# Nanobody variants against an Actinomyces DUF6966 protein

The target was a DUF6966 domain-containing protein from Actinomyces, or possibly one domain of it.

Target sequence: MKYQMTRSLAGVVKDIADLLRDSGIEGESNRFDRLHVWAGSAETASERREVAITVLGLFRGMGSFNDLVIMKDGAVDQAASTRLDALRRQLFESAKQDI

Starting nanobody, numbered sequentially along the chain: EVQLVESGGGLVQAGGSLRLSCAASGFTFSSAIFGWYRQAPGKQRVVVASIFPKGATYYPDSVKGRFTISRDNAKNTVYLQMNSLKPEDTAVYYCAKMDMANLGDDHWGQGTQVTVSS

The two are predicted to dock like this:
Amino acid sequence: MKYQMTRSLAGVVKDIADLLRDSGIEGESNRFDRLHVWAGSAETASERREVAITVLGLFRGMGSFNDLVIMKDGAVDQAASTRLDALRRQLFESAKQDI
Amino acid sequence: EVQLVESGGGLVQAGGSLRLSCAASGFTFSSAIFGWYRQAPGKQRVVVASIFPKGATYYPDSVKGRFTISRDNAKNTVYLQMNSLKPEDTAVYYCAKMDMANLGDDHWGQGTQVTVSS
């Protein structure tokens, strides 16, 4: 299998931050902006692993990110929520690759 | 126990500068992520700076270019240099040890008042 389905952790985090910002979810967008800075500063495998372990923690909590559904005008924004689901899968796979 | 003690707040004229300090203890300082939050009256607490163990920094656009966060691992101290202050910067400022996976696990001190008069 060719290497082209796993994205960098920093790139996926940036796309999530942008999607959340465009959807008006400022608190979570800010968190992902900070994660993007941190991921981009990781130069060694050990540093990348630390970021990845933290990111995987987002999937284990009963929290706003893992269960987040993007709403617009009181209803599910289907396109944005579908995009977020795809980015969640990419985020999980990218983080797993760095541990 | 985790302790964060802010100092350096006060009253300053618009256009002026202040430097906030945060003395940290009770954990390994050099590996921690720090930041500064501020809370204006009637508003939610928001991040205005973050610093990572290797020195990378984050600022929201509202303060970028005016605020600088730094850390001194030898003194277990975090700083916030605030320049070109505006009345809109009036708030209680909190130093925080940040948990990037769970925001509920952030730890912050008692805060220090910054008041910017026009």
């Amino acid at each position: 299998m060719k290497y082209q389905m796993t994205r960098s952790l920093a790139g996926v985090v940036k796309d999530i931050a942008d999607l959340l910002r465009d959807s008006g979810i400022e608190g979570e967008s800010n968190r992902f902006d900070r994660l993007h800075v941190w991921a981009g500063s990781a130069e060694t495998a050990s540093e990348r692993r630390e970021v990845a372990i933290t990111v995987l923690g987002l999937f284990r909590g009963m929290g706003s990110f893992n269960d987040l559904v993007i709403m617009k005008d009181g209803a599910v924004d289907q396109a944005a929520s579908t995009r977020l689901d795809a980015l969640r899968r990419q985020l999980f796979e990218s983080a797993k690759q760095d541990i | 126990e985790v302790q964060l003690v802010e100092s350096g707040g006060g009253l300053v004229q618009a256009g002026g500068s202040l430097r906030l300090s945060c003395a940290a203890s009770g954990f390994t300082f050099s590996s921690a992520i720090f930041g500064w939050y501020r809370q204006a009256p009637g508003k939610q607490r928001v991040v205005v700076a973050s610093i990572f163990p290797k020195g990378a920094t984050y600022y929201p656009d509202s303060v970028k270019g005016r605020f600088t966060i730094s850390r001194d691992n030898a003194k277990n101290t975090v700083y916030l240099q605030m320049n070109s202050l505006k009345p809109e910067d009036t708030a209680v400022y909190y130093c925080a040890k940040m948990d990037m996976a769970n925001l509920g696990d952030d730890h912050w001190g008692q805060g220090t008042q910054v008041t910017v008069s026009s």

Every structure and outcome here reflects a computational model's view of the interface rather than a laboratory measurement.

## Mutant 1

Changing the nanobody's Ser50 to Asp in CDR2 and Met100 to Trp in CDR3 gave a predicted loss. Asp50 added a salt bridge to target Arg34, and Trp100 lay against target Arg34 and Leu35 as methionine had. These apparently favorable contacts did not explain the result. The starting design was kept.

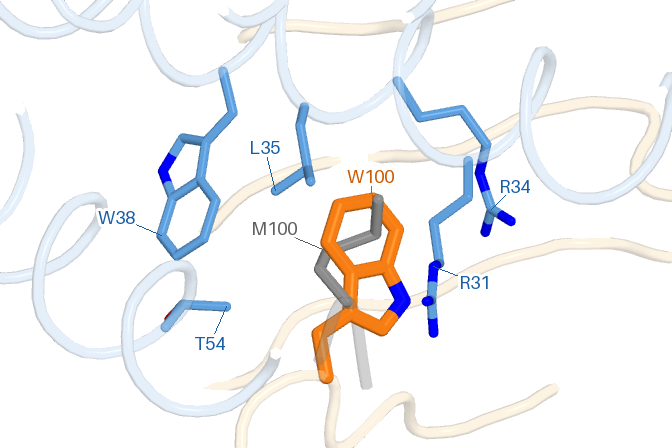
Met100 to Trp is shown with the old side chain in gray, the new one in orange, and target Arg31, Arg34, Leu35, Trp38 and Thr54 in blue. These views use one predicted model apiece and draw its polar contacts as dashes; some don't hold up in repeat predictions, and the text doesn't count them.

## Mutant 2

Phe52 to Tyr in CDR2, with Ala101 to Lys and Asn102 to Thr in CDR3, produced a large predicted loss. Phe52 had rested on target Arg34, Val37 and Trp38, while Ala101 had touched target Thr54 and made a backbone hydrogen bond to target Arg31. The mutant could not be placed reliably on the target, leaving the cause unclear, and it was discarded.

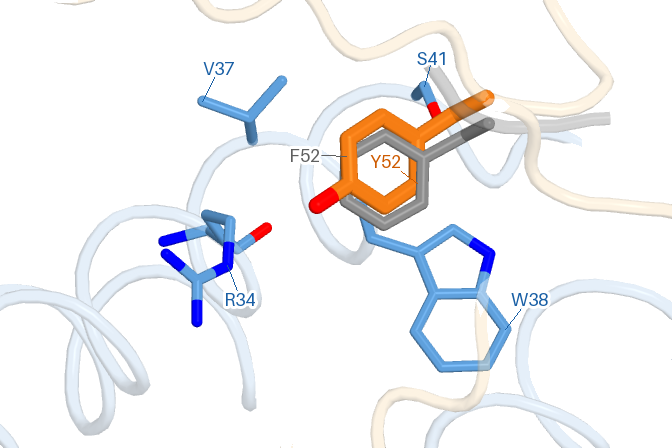
Phe52 to Tyr is shown with target Arg34, Val37, Trp38 and Ser41.

## Mutant 3

With Lys54 to Asn in CDR2 and Met100 to Leu, the nanobody was predicted to bind more tightly. Position 54 gave up a salt bridge to target Glu47, but the shorter, neutral asparagine still touched that residue and hydrogen-bonded to target Ser41. Where methionine had met target Arg34 and Leu35, the branched leucine lay among target Leu35, Thr54 and Leu58, a largely nonpolar patch that plausibly suited it.

Binder Tyr37 and Ser50 also gained hydrogen bonds to target Arg34, while binder Tyr58 lost its bond to target Asn30. Neither change could be credited alone, and both were carried forward.

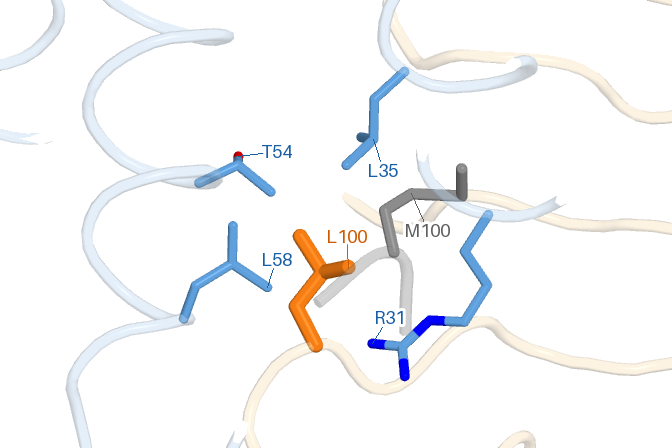
Met100 to Leu is shown with target Arg31, Leu35, Thr54 and Leu58, the old binder overlaid on the new pose.

## Mutant 4

Asn54 to Lys and Ala101 to Pro brought a large predicted loss against the best design so far. Lysine formed salt bridges with target Glu43 and Glu47, but the bond to target Ser41 disappeared. The nanobody also shifted, and its Ile33 and Pro53 came away from target Trp38. Proline, which restricts the backbone and lacks an amide hydrogen, may have fitted poorly at 101. Both changes were dropped.

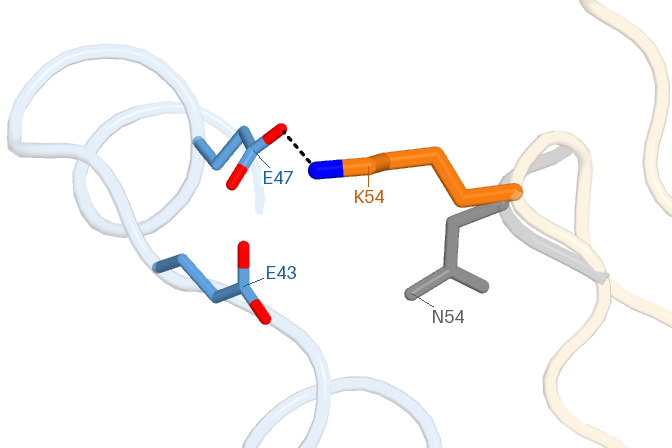
Asn54 to Lys is shown with target Glu43 and Glu47, the old binder overlaid on the new pose.

## Mutant 5

A mutant combining Asp99 to Phe and Asp106 to Ser, both in CDR3, was predicted to bind much more weakly. The Asp99 backbone had hydrogen-bonded to target Arg31, and Asp106 had grazed target Arg34. Neither replacement kept a lasting contact. Removing negative charge near these arginines may have been costly, and the aspartates were retained.

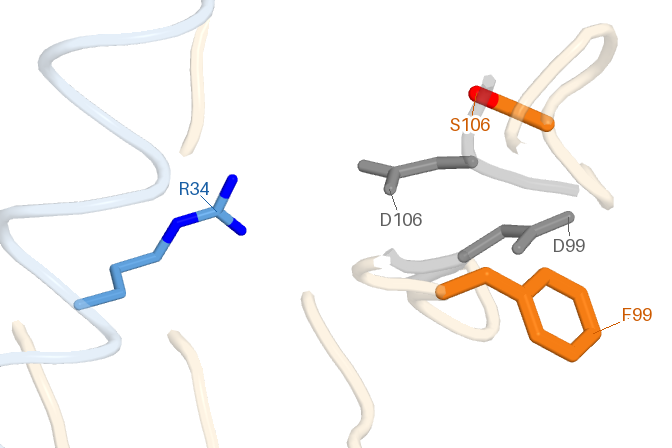
Asp99 to Phe and Asp106 to Ser are shown with target Arg34.

## Mutant 6

The single CDR3 change Leu103 to Pro yielded a predicted gain. Leucine had touched target Glu28, Ser64, Phe65 and Leu68 and shared a backbone hydrogen bond with target Gly63. Proline rested against target Arg31 instead.

Binder Asn54 gained a hydrogen bond to the backbone of target Ser41, binder Tyr58 bonded to target Asn30 again, and the backbone bond to target Arg31 passed from binder Asp99 to Leu100. Binder Ser50 lost its bond to target Arg34. The rigid ring may have favored a loop shape that seated the whole nanobody better. This became the best design so far.

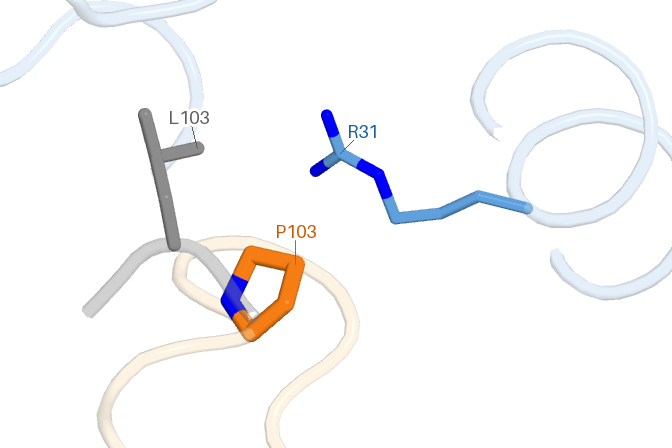
Leu103 to Pro is shown with target Arg31, the old binder overlaid on the new pose.

## Mutant 7

Ile33 to Val in CDR1, together with Met98 to Glu and Gly104 to Ala in CDR3, led to a predicted gain. Methionine had only brushed target Arg34, whereas glutamate formed a salt bridge with it. Valine preserved the contact with target Trp38, and position 104 had no persistent target contact before or after. The new charge pair was the likeliest explanation, although it was not tested alone. All three changes entered the best design so far.

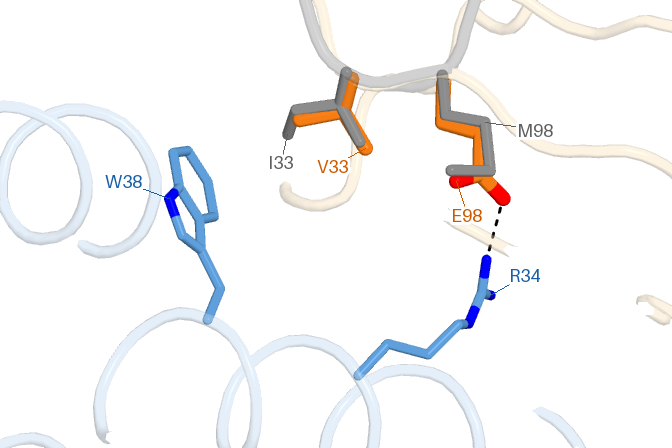
Ile33 to Val and Met98 to Glu are shown with target Arg34 and Trp38.

## Mutant 8

Ser31 to His in the nanobody's CDR1 left predicted binding about the same. Serine had scarcely reached target Glu50, and the longer histidine hydrogen-bonded to it. Such a bond may gain little if it merely replaces bonds to water. Serine was kept.

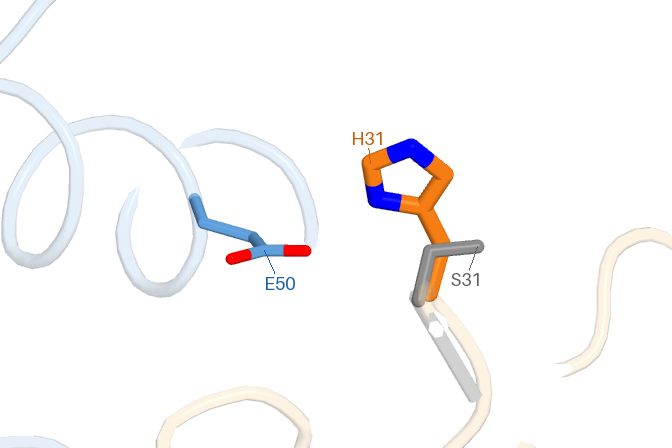
Ser31 to His is shown with target Glu50.

## Mutant 9

Changing Ala101 to Ser gave neither a clear predicted gain nor a loss. Serine kept the backbone bond to target Arg31 and the contact with target Gly57. It exchanged alanine's packing against target Thr54 and Leu58 for a hydrogen bond to the Thr54 backbone. The site appeared to accept either small side chain, and alanine stayed.

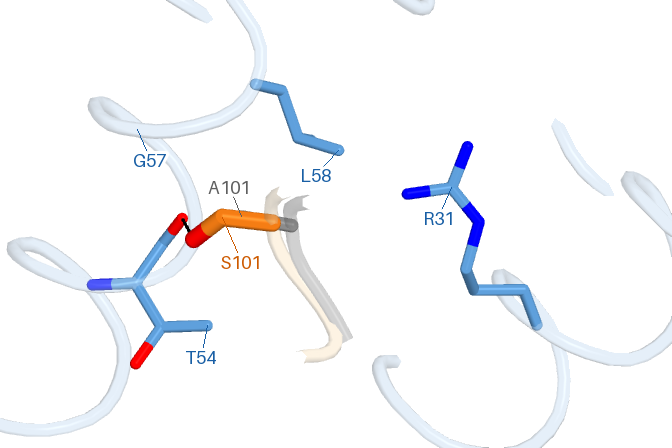
Ala101 to Ser is shown with target Arg31, Thr54, Gly57 and Leu58.

## Mutant 10

After Asn54 to Trp and Ala56 to Leu in CDR2, the nanobody was predicted to bind much more weakly. Tryptophan lay on target Trp38 and gave up asparagine's hydrogen bonds to target Ser41, while leucine spread over target Val37, Trp38 and Ser41. Binder Val33 lost target Trp38, and binder Phe52 lost target Arg34 and Val37. The bulky newcomers seemed to displace existing packing, and neither was kept.

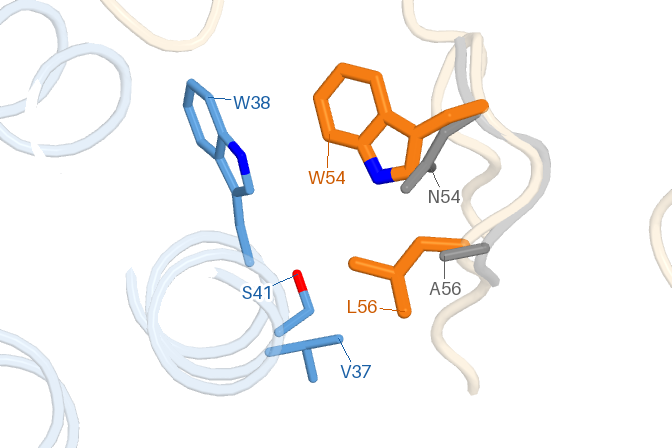
Asn54 to Trp and Ala56 to Leu are shown with target Val37, Trp38 and Ser41, the old binder overlaid on the new pose.

## Mutant 11

Asn54 to Lys and Leu100 to Met, which restored the starting residues, resulted in a predicted loss. Lysine lost the bonds to target Ser41 and only skimmed target Glu47. Methionine touched target Arg34, Leu35 and Trp38, but the backbone at binder positions 100 and 101 no longer bonded to target Arg31. The result agreed with Mutant 3, again without separating the changes, and the best design so far stood.

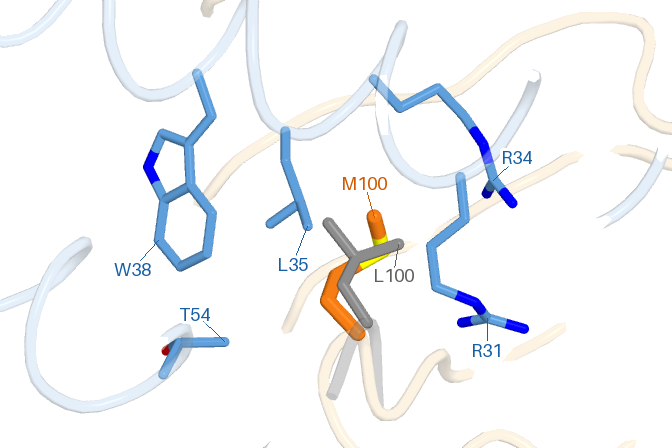
Leu100 to Met is shown with target Arg31, Arg34, Leu35, Trp38 and Thr54.

## Mutant 12

Val33 to Ser, combined with Asn54 to Tyr and Thr57 to Tyr in CDR2, caused a large predicted loss. The small, polar serine did not maintain valine's contact with target Trp38. Tyr54 still touched target Glu47 but hydrogen-bonded to target Glu50 in place of Ser41, and position 57 remained at the fringe of target Val37. Lost packing and lost Ser41 bonds could both have contributed. The mutant was set aside.

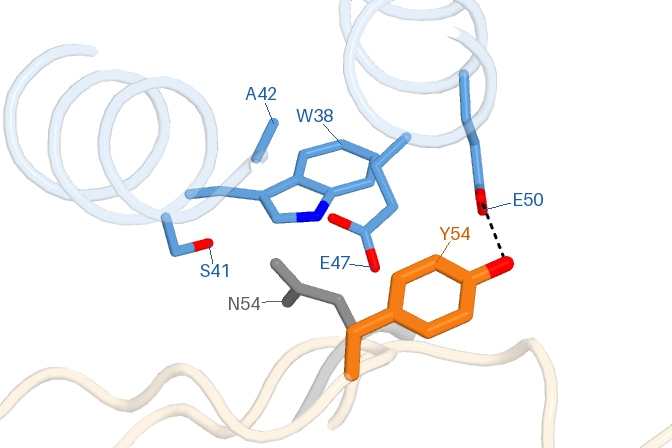
Asn54 to Tyr is shown with target Trp38, Ser41, Ala42, Glu47 and Glu50.

## Mutant 13

The mutant carrying Asn54 to Tyr, Glu98 to Gln and Asn102 to His was predicted to bind more weakly. Tyrosine again lacked the bonds to target Ser41, and neutral glutamine reduced the salt bridge with target Arg34 to a hydrogen bond. Histidine added hydrogen bonding to the target backbone at Gly57 and Arg60, apparently without making up the difference. None of the changes was adopted.

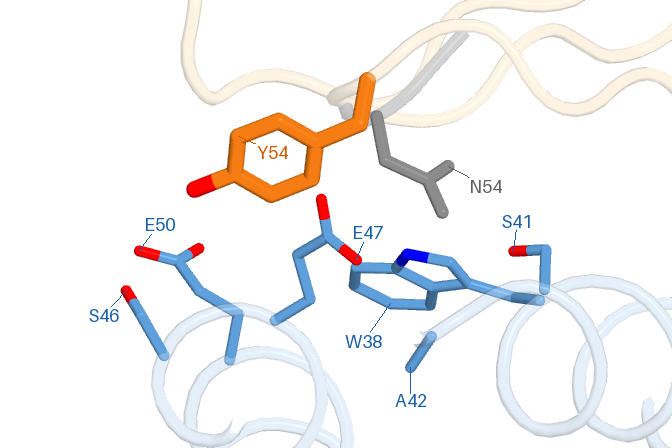
Asn54 to Tyr is shown among target Trp38, Ser41, Ala42, Ser46, Glu47 and Glu50.

## Mutant 14

With Ser50 to Asp and Tyr58 to Phe in CDR2, predicted binding was essentially unchanged. Aspartate turned a marginal contact with target Arg34 into a salt bridge. Phenylalanine stayed against that arginine but, lacking a hydroxyl, lost the hydrogen bond to target Asn30. The effects may have cancelled, or both may have been small, since binder Glu98 already paired with the arginine. The best design so far was retained.

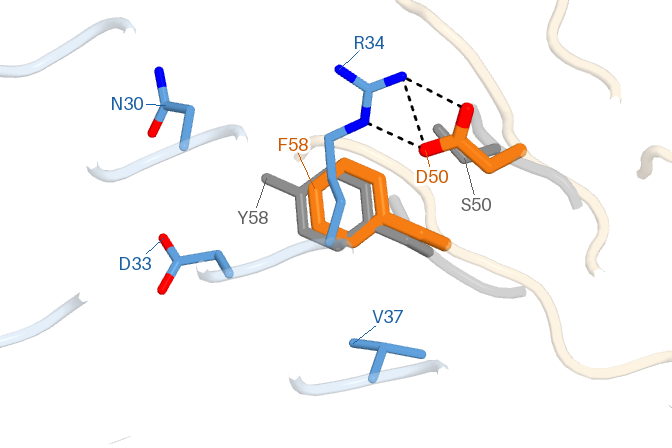
Tyr58 to Phe and Ser50 to Asp are shown with target Asn30, Asp33, Arg34 and Val37.

## Mutant 15

Ser31 to Thr, Tyr58 to Leu and Leu100 to Ile together gave a predicted loss. Threonine, like serine, hardly met target Glu50. Leucine at 58 touched target Arg34 and Val37 but could not bond to target Asn30. Isoleucine kept the backbone bond to target Arg31 and packed broadly, including against target Arg34, which lost its hydrogen bond from framework Tyr37. The missing polar contacts may have outweighed the added packing, and the changes were dropped.

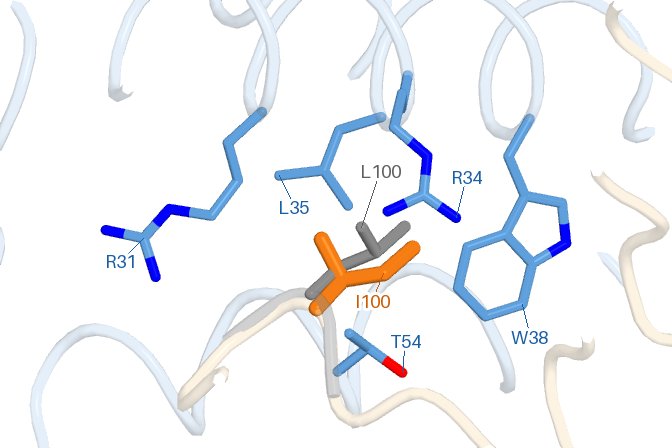
Leu100 to Ile is shown with target Arg31, Arg34, Leu35, Trp38 and Thr54.

## Mutant 16

Asn102 to Ser made no appreciable difference to predicted binding. Asparagine had made only glancing contact with target Arg31, Gly57 and Arg60, and serine merely brushed Arg31. Neither side chain seemed to contribute much, and asparagine remained.

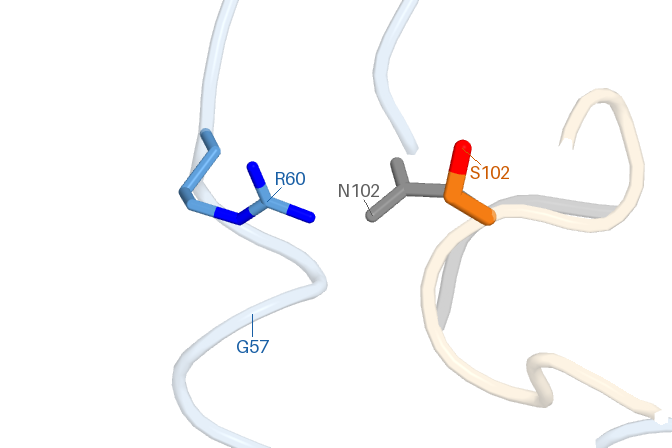
Asn102 to Ser is shown with target Gly57 and Arg60.

## Mutant 17

On its own, Phe52 to Lys produced a large predicted loss. The phenyl ring had covered target Val37, Trp38 and Arg34, and without it no dependable binding arrangement emerged. A flexible, positively charged side chain was probably a poor match for a nonpolar patch bordered by arginine. Phenylalanine was kept.

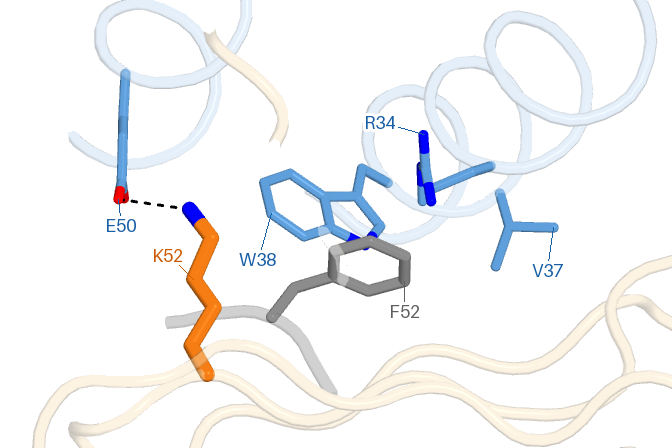
Phe52 to Lys is shown with target Arg34, Val37, Trp38 and Glu50.

## Mutant 18

Pairing Asn54 to Lys with Pro103 to Thr gave a nanobody predicted to bind more weakly. Lysine formed a salt bridge with target Glu47 at the expense of the bonds to target Ser41. Threonine touched target Arg31 as proline had, but may have left the loop less constrained. Either change could have been responsible, and neither was carried forward.

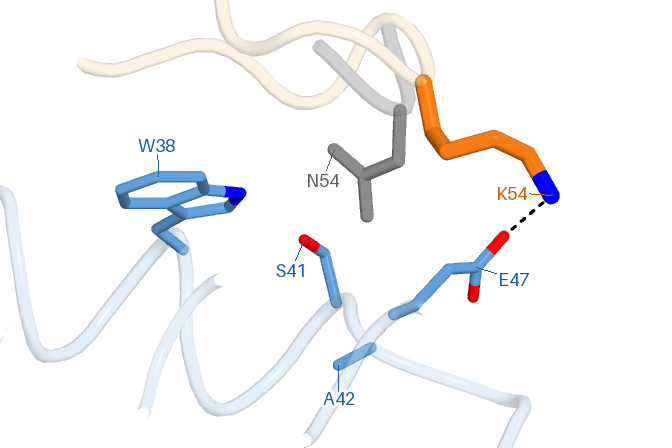
Asn54 to Lys is shown with target Trp38, Ser41, Ala42 and Glu47.

## Mutant 19

Phe52 to Glu and Pro103 to Trp led to a large predicted loss. The modelled complex was too uncertain for new contacts to be read. Glutamate removed the aromatic ring that had faced target Val37 and Trp38, and tryptophan put a bulky group where proline had met target Arg31, so either might have disrupted the fit. The mutant was discarded.

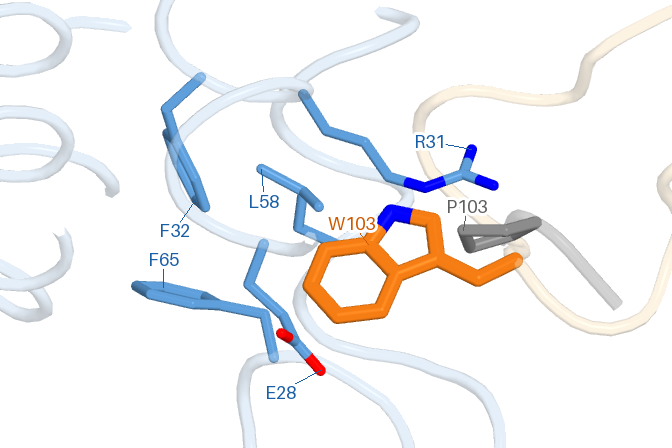
Pro103 to Trp is shown with target Glu28, Arg31, Phe32, Leu58 and Phe65.

## The final design and what the predictions favor

Mutant 7 was the best design overall and was predicted to bind much more tightly than the starting nanobody, with a confidently modelled interface. It carried Ile33 to Val, Lys54 to Asn, Met98 to Glu, Met100 to Leu, Leu103 to Pro and Gly104 to Ala.

Final sequence: EVQLVESGGGLVQAGGSLRLSCAASGFTFSSAVFGWYRQAPGKQRVVVASIFPNGATYYPDSVKGRFTISRDNAKNTVYLQMNSLKPEDTAVYYCAKEDLANPADDHWGQGTQVTVSS

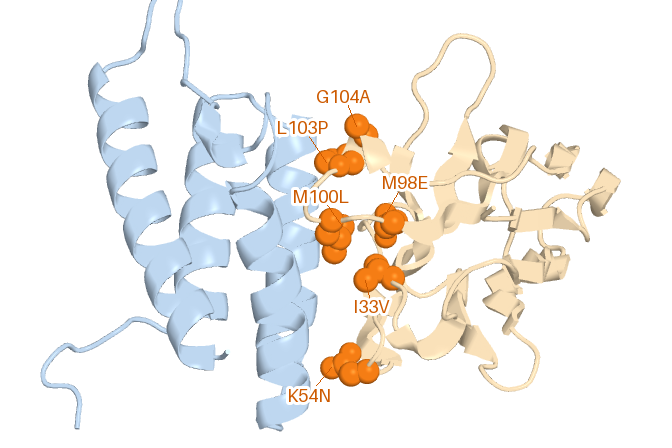
The final complex is shown with the target in pale blue, the binder in pale orange, and side chains that differ from the start as orange spheres.

The predictions favor nonpolar cover for target Val37 and Trp38, provided by binder Phe52 with Val33 and Pro53 alongside. They also favor polar partners for target Arg34, namely an acidic Glu98 and the hydroxyl of Tyr37 on the binder. Binder Tyr58 rests against the same arginine and bonds to target Asn30.

At binder position 54, the preference is for a compact asparagine that hydrogen-bonds to target Ser41. Every mutant replacing it with Lys, Trp or Tyr showed a predicted loss, although each carried other changes.

In CDR3, the predictions favor Leu100 against target Leu35, a small Ala or Ser at 101, and Pro103, the only change to give a predicted gain by itself. This loop engages target Arg31 through backbone hydrogen bonds and proline packing. Binder positions 31 and 102 tolerated His and Ser, respectively, without benefit.

The changes to avoid are charge at binder position 52 and, on the less direct evidence of combined changes, bulk at 54 and 56 or removal of Asp99 and Asp106 together. An added salt bridge or broader packing did not reliably improve predicted binding, so the predictions favor preserving the established contacts with target Arg31, Arg34, Trp38 and Ser41.